# Shaping a nanobody interface against a WYL domain protein

The target was a WYL domain-containing protein from Thalassospira sp., possibly a single domain of it: MDMLDFLEDAIDQMRVISITYAPGDRVIEPHALGRTRDGHYVLRAYQTSGATSSGKPEGWKLFRVDRIYDACGLDMKFEFPRPLYNPLDSAMRGGVIAHL

The starting binder was a nanobody (VHH): QVQLVESGGGLVQTGDSLRLSCAASGRTDSLYEMGWFRQAPGKERELVAAIIVSSDVTYYADFAKGRFTISRDNAKNMLYLRMSSLKPEDTAVYYCAAYRRTPYTVTFSSYQYWGQGTQVTVSS

In silico complex, binder last:
């Protein structure tokens, strides 16, 4: 399955996923997929556990899709968007592909 | 190729704690994920908690958050579930399960290996 197709499907199904994204594995709730003004694919997700560069393993994150080295759909769904979710994400000025 | 044997179930009272154990044997060297599932009478089997083996990153069903803790002892090939503040609705057969995947492929969890289960009964 292509990574963009996988991420779009995970958003559509509200599925919890794991990703390998430096410095390690992360468990996330994917909320929106889109492109920056410069054309980079980005994923807006709420991280619930795992590795972090900022020291904050839980919270809102923005991931470059081209830096996701591996991904797996987990056997769990989330039911509601996390607080402060903005479907008009300012990081996605090149267009929103999928959102909750 | 992987055998899983649960233990530690039993009859307890509301508010009690209980620790379930799962002994894994066989080809455990490339498991991606291990988890605990439960099935109450008349209900579908549901995930309780899981752990990604290589990184020990965990995730929990909403009903388990704050009450249950999944953990591993890699040297002994053991998976644990510590359950606290037990409620009658936690009554179920609890299963240890494991999932093997090919790394660096985009795929979904599809647990292939299952124990026979251990009964947990929580009385009011």

The site centred on the target strand from Asp70 to Gly73. The binder's CDR3 loop ran along it and reached the helical residues Met3 and Phe6, CDR1 touched target Ser18 and Cys72, and CDR2 covered a patch including target Asp25, Val27 and Met76. Numbering is sequential along each chain and follows no antibody scheme.

Every structure, and every gain, loss or tie described here, was computed rather than measured.

## 1. Y99I

Replacing binder Tyr99 in CDR3 with isoleucine was predicted to weaken binding greatly relative to the starting design. The tyrosine had only grazed target Cys72, yet the mutant could not be placed reliably on the target. So light a contact did not explain the loss; the ring may have supported the loop's shape.

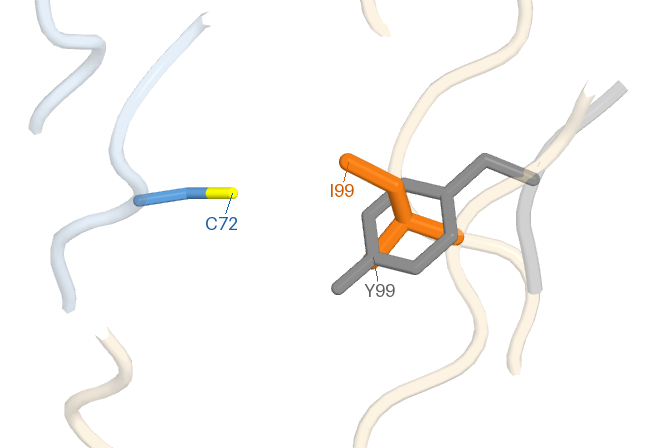
The Y99I replacement beside target Cys72, with the old side chain in gray, the new one in orange and the target in blue. In every panel, a dashed line is a polar contact in that particular model; the text follows the consensus of the predictions, so the two can differ.

## 2. Y32P

With proline for binder Tyr32 in CDR1, predicted affinity fell steeply. The tyrosine had hydrogen-bonded to target Ser18 and rested against Cys72, and no convincing complex emerged without it. Proline lacks both the aromatic ring and the hydroxyl, and may also have distorted the backbone.

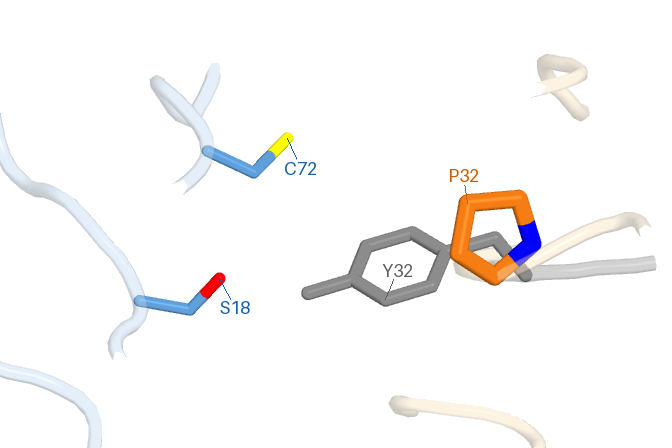
The Y32P replacement with target Ser18 and Cys72.

## 3. F108Y

Tyrosine in place of binder Phe108 in CDR3 was expected to help, and this mutant became the running best. The ring still lay against target Met1, Phe6, Arg15 and Gly73, and the residue gained a hydrogen bond to Asp9. The added hydroxyl probably reached this carboxylate without disturbing the ring's fit. Elsewhere, binder Thr105 and Thr107 gained backbone hydrogen bonds to target Ala71, and binder Ser109 bonded to the backbone of target Asp75, while binder Val57 lost touch with target Val27.

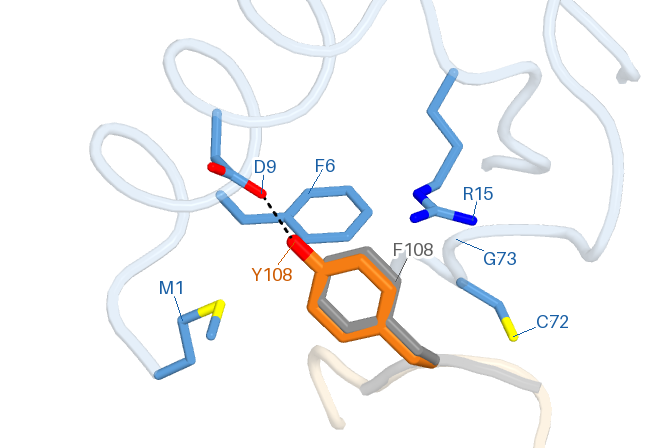
The F108Y replacement among target Met1, Phe6, Asp9, Arg15 and Gly73.

## 4. V57K and Y59R

Lysine for binder Val57 and arginine for Tyr59, both in CDR2, gave a far lower predicted affinity. Valine had contacted target Asp25, Ser49 and Gly50, and tyrosine had covered Val27, Leu74 and Met76. The mutant had no dependable binding mode. A charge may have suited the latter, hydrophobic patch poorly, but the two effects were not separated.

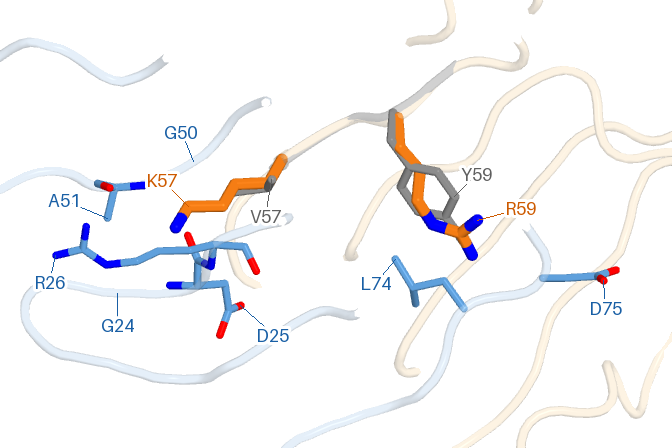
The V57K and Y59R mutant laid onto the earlier design's pose, near target Asp25, Gly50, Leu74 and Asp75.

## 5. Y59W

The mutant with tryptophan for binder Tyr59 was inferior by the score. The larger ring still met target Val27, Leu74 and Met76, but binder Arg101 lost its contact with target Cys72, and binder Ser109 its bond to target Asp75. The extra bulk may have shifted how CDR3 sat.

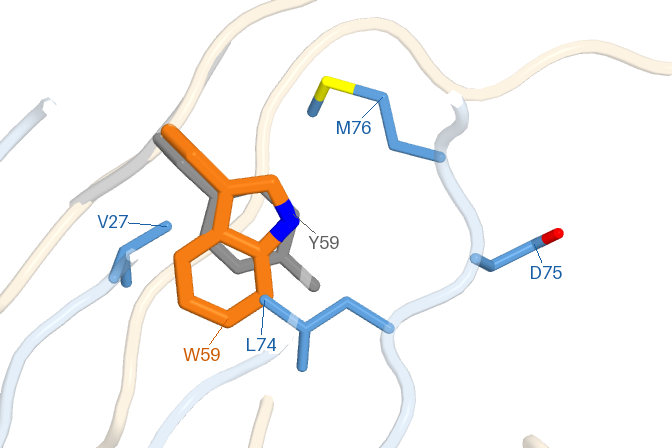
The Y59W replacement with target Val27, Leu74 and Met76.

## 6. R101Y

Exchanging binder Arg101 in CDR3 for tyrosine was expected to hurt badly. Arginine had formed a salt bridge with target Asp70, bonded to the Ala71 backbone and leaned on Cys72. The mutant's position on the target was uncertain, plausibly because a neutral ring could not replace the charge pairing.

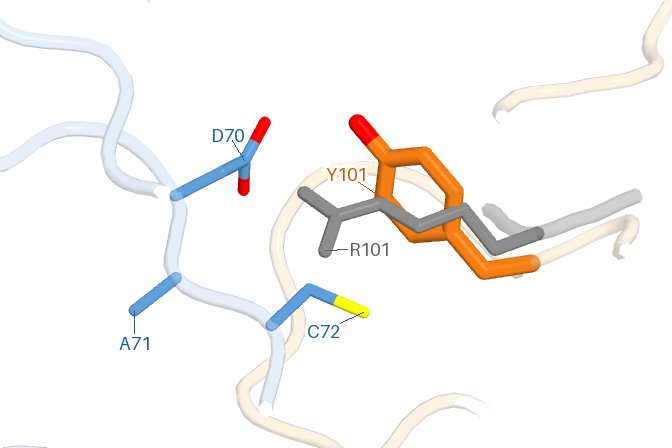
The R101Y replacement beside target Asp70, Ala71 and Cys72.

## 7. Y59I

Predicted affinity fell sharply when binder Tyr59 became isoleucine, and no reliable complex was found. Although target Val27, Leu74 and Met76 are hydrophobic, a shorter, branched side chain probably could not span them as the flat ring had.

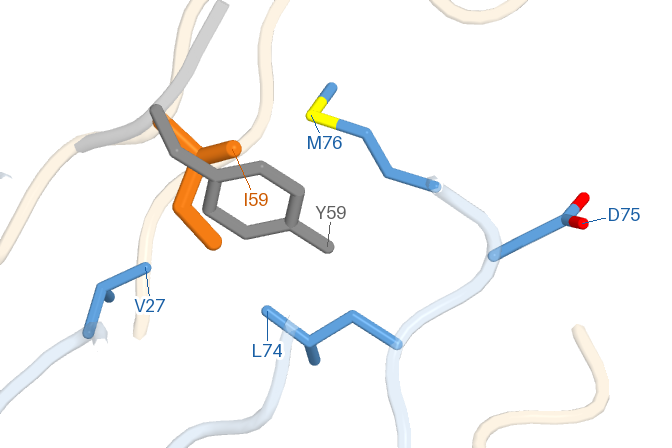
The Y59I replacement facing target Val27, Leu74 and Met76.

## 8. P103R

Arginine for binder Pro103 in CDR3 left predicted affinity about the same and was not retained. Proline had only brushed target Asp70, and arginine found no lasting partner. A few neighbouring CDR3 contacts were lost, while binder Thr107 gained one with target Cys72. Merely placing a positive charge near an aspartate was apparently not enough.

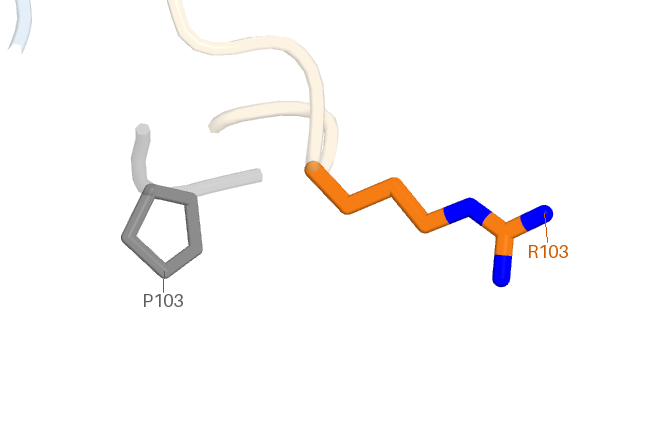
The P103R replacement, with the old binder laid onto the new pose and no target residue close enough to draw.

## 9. S54R

Changing binder Ser54 in CDR2 to arginine was predicted to strengthen binding, and it joined F108Y in the running best. Serine had scarcely reached target Asp25, whereas arginine formed a salt bridge with it and a hydrogen bond to Thr20. The long side chain likely delivered its charged tip to partners that serine had left unused.

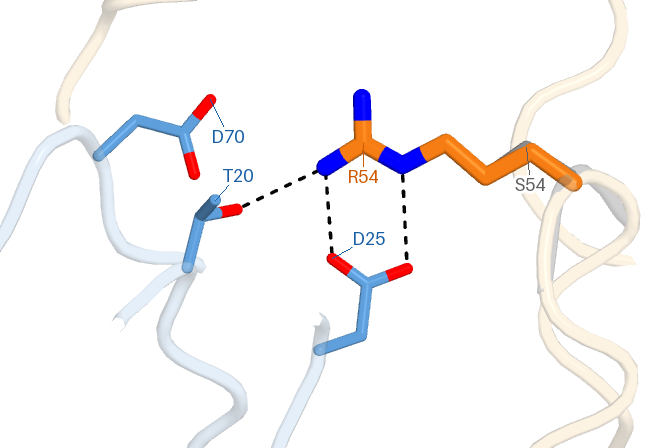
The S54R replacement with target Thr20, Asp25 and Asp70.

## 10. T58I and R101I

Isoleucines for binder Thr58 in CDR2 and Arg101 in CDR3 made a mutant far inferior by the score. Position 58 kept its backbone hydrogen bond to target Ser49, but position 101 lost its hold on Asp70, Ala71 and Cys72. New contacts, including a salt bridge from binder Arg54 to target Asp70, did not compensate. Losing Arg101 was the likelier cause, although T58I was never tested alone.

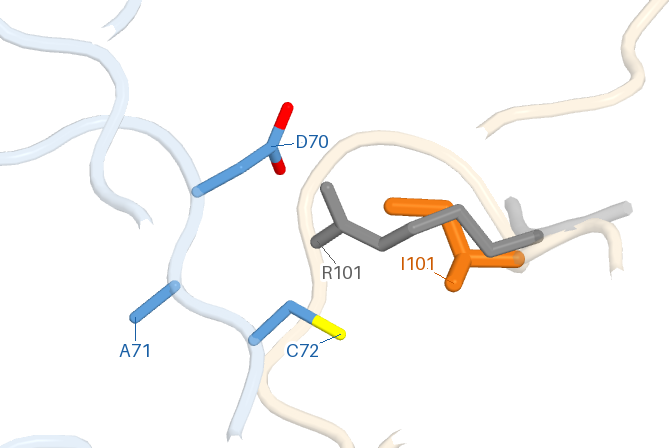
The R101I replacement beside target Asp70, Ala71 and Cys72.

## 11. I52V

Shortening binder Ile52 in CDR2 to valine was expected to hurt severely. Isoleucine had lain against target Asp25, and the mutant could not be positioned with confidence. That contact hardly explained so large an effect from removing one carbon.

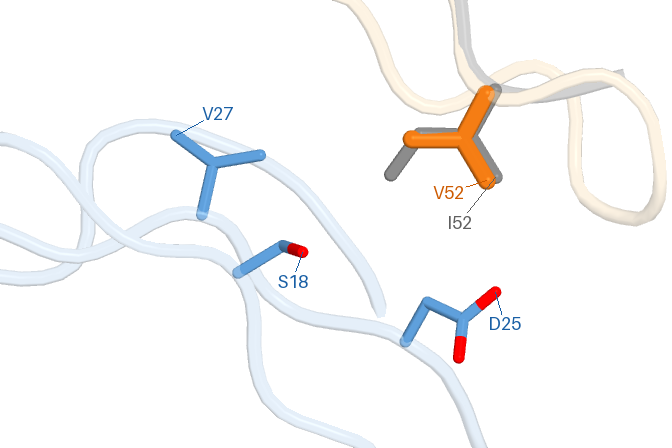
The I52V replacement near target Ser18, Asp25 and Val27.

## 12. S109D

Predicted affinity was much lower with aspartate for binder Ser109 in CDR3. The main-chain pairing with target Gly73 and the bond to the Asp75 backbone survived, but the side-chain bond to Gly73 disappeared. Aspartate now pressed against target Leu74 and Asp75, where a second negative charge may have been unfavourable.

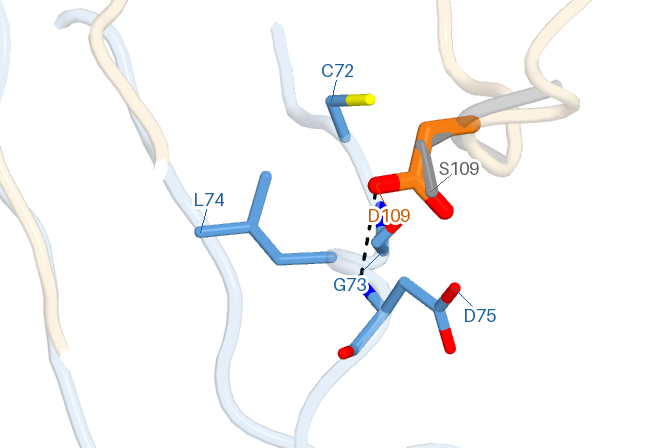
The S109D replacement along target Cys72, Gly73, Leu74 and Asp75.

## 13. Y32L

Leucine for binder Tyr32 was predicted to weaken binding greatly. The hydrogen bond to target Ser18 vanished, and leucine made no persistent contact. Binder Arg101 also lost target Ala71 and Cys72, and binder Tyr104 its backbone bond to target Asp70, suggesting that Tyr32 had helped position CDR3.

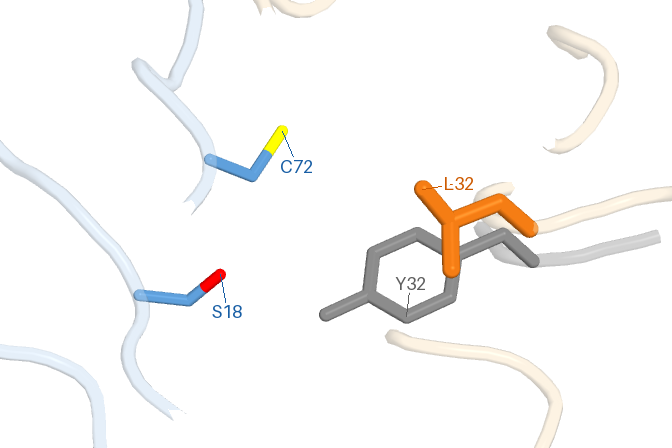
The Y32L replacement with target Ser18 and Cys72.

## 14. Y59F

When binder Tyr59 became phenylalanine, predicted affinity fell a long way. The ring still covered target Val27, Leu74 and Met76, and although binder Ser109 lost its bond to target Asp75, other contacts appeared. The hydroxyl seemed to matter, but the contacts showed no partner that would explain why.

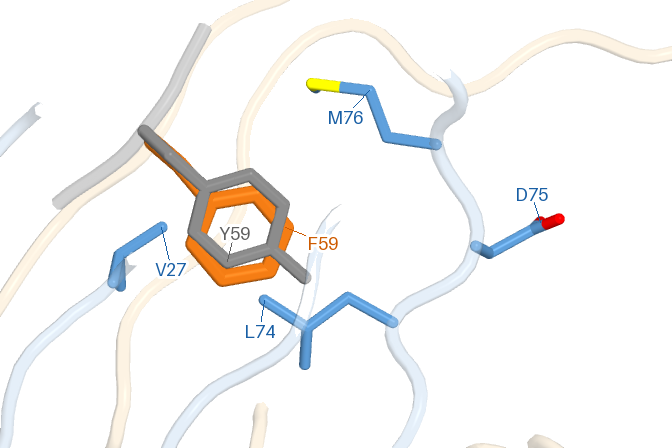
The Y59F replacement against target Val27, Leu74 and Met76.

## 15. I52L and R54K

Leucine for binder Ile52 together with lysine for Arg54 gave a lower predicted affinity. Leucine preserved the contact with target Asp25, but lysine held neither Thr20 nor Asp25, and CDR3 lost backbone bonds to target Asp70 and Ala71. Arginine's longer reach and forked tip may have mattered, though the leucine could also have contributed.

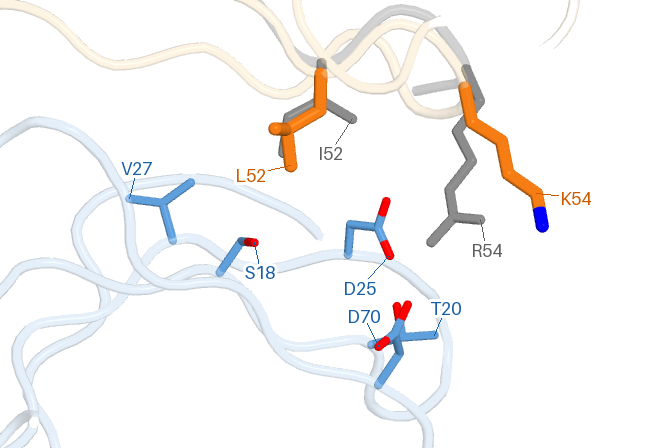
The I52L and R54K replacements near target Ser18, Thr20, Asp25 and Val27.

## 16. T105I and T107L

Replacing binder Thr105 with isoleucine and Thr107 with leucine in CDR3 was expected to hurt greatly. Their backbone bonds persisted, and the new side chains touched target Asp70 and Cys72, respectively. However, binder Tyr32 lost target Ser18, and binder Arg101 lost target Ala71 and Cys72. One or both larger side chains may have crowded these neighbours.

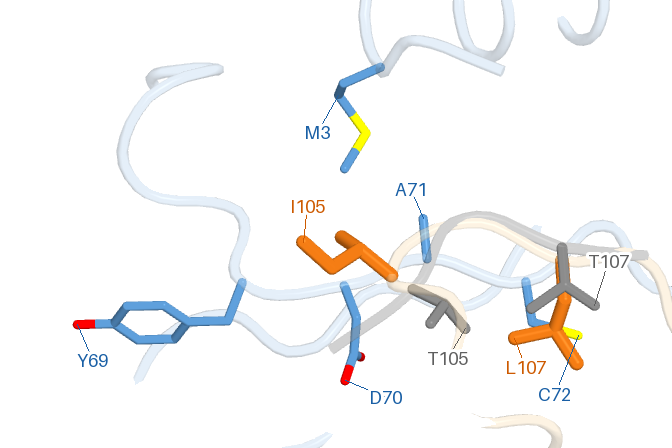
The T105I and T107L replacements with target Met3, Asp70, Ala71 and Cys72.

## 17. V106I

Isoleucine for binder Val106 in CDR3 was roughly level by the score, so valine stayed. Contact with target Met3 and Phe6 remained, while that with Met1 was lost. Gains elsewhere, such as a salt bridge from binder Arg54 to target Asp70, may have offset losses that included backbone bonds to target Ala71.

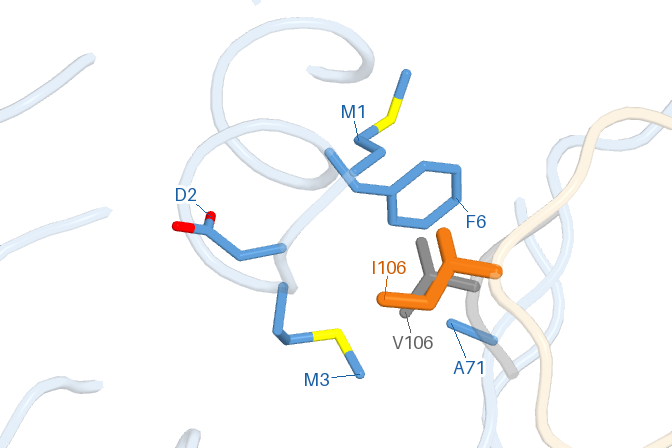
The V106I replacement among target Met1, Met3, Phe6 and Ala71.

## 18. E33M and Y104R

With methionine for binder Glu33 in CDR1 and arginine for Tyr104 in CDR3, predicted affinity rose, and both entered the running best. Position 33 only grazed target Leu74 before and after. Arg104 kept the backbone bond to target Asp70 and added packing and a hydrogen bond with Tyr69, while binder Tyr32 regained contact with target Cys72. The Tyr69 contacts offered one explanation and the removal of a negative charge near an acidic surface another; neither replacement was tested alone.

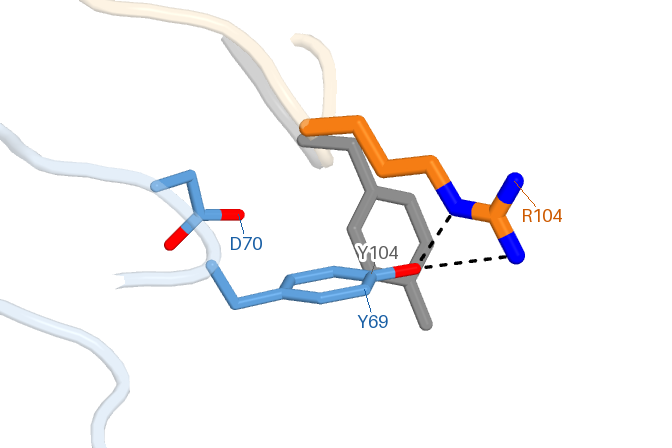
The Y104R replacement beside target Tyr69 and Asp70.

## The resulting design and its lessons

The overall best carried E33M, S54R, Y104R and F108Y, with a confidently modelled interface and a predicted affinity far higher than at the start: QVQLVESGGGLVQTGDSLRLSCAASGRTDSLYMMGWFRQAPGKERELVAAIIVRSDVTYYADFAKGRFTISRDNAKNMLYLRMSSLKPEDTAVYYCAAYRRTPRTVTYSSYQYWGQGTQVTVSS

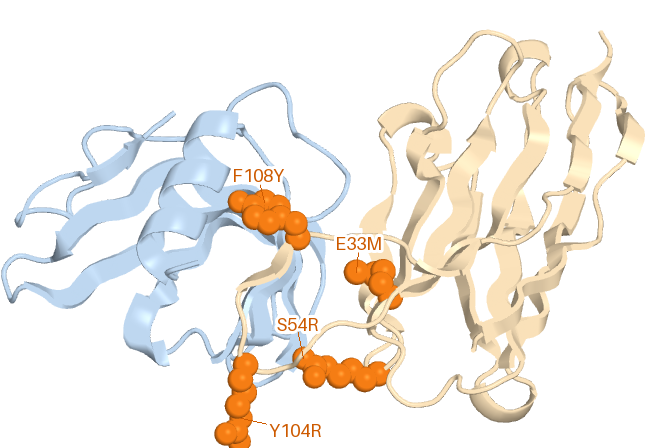
The whole final complex, with the target in pale blue, the binder in pale orange and the side chains that differ from the start as orange spheres.

The predictions favoured a CDR3 whose backbone paired with target Ala71 and Gly73, using small polar residues at binder positions 105, 107 and 109. Valine or isoleucine at 106 suited target Met3 and Phe6. Tyrosine was preferred at binder position 32 for target Ser18, at 59 for the patch of Val27, Leu74 and Met76, and at 108 for Phe6 and Asp9. Arginine was favoured where it had a definite partner: at binder position 54 for target Asp25 and Thr20, at 101 for Asp70 and, in combination with E33M, at 104 for Tyr69.

They disfavoured giving up binder Arg101, placing aspartate at 109, or making both 105 and 107 bulky and hydrophobic. Even conservative replacements of binder Ile52 and Tyr59 were predicted to be costly, as was isoleucine for Tyr99, so neither chemical similarity nor sparse contact marked a replacement as safe.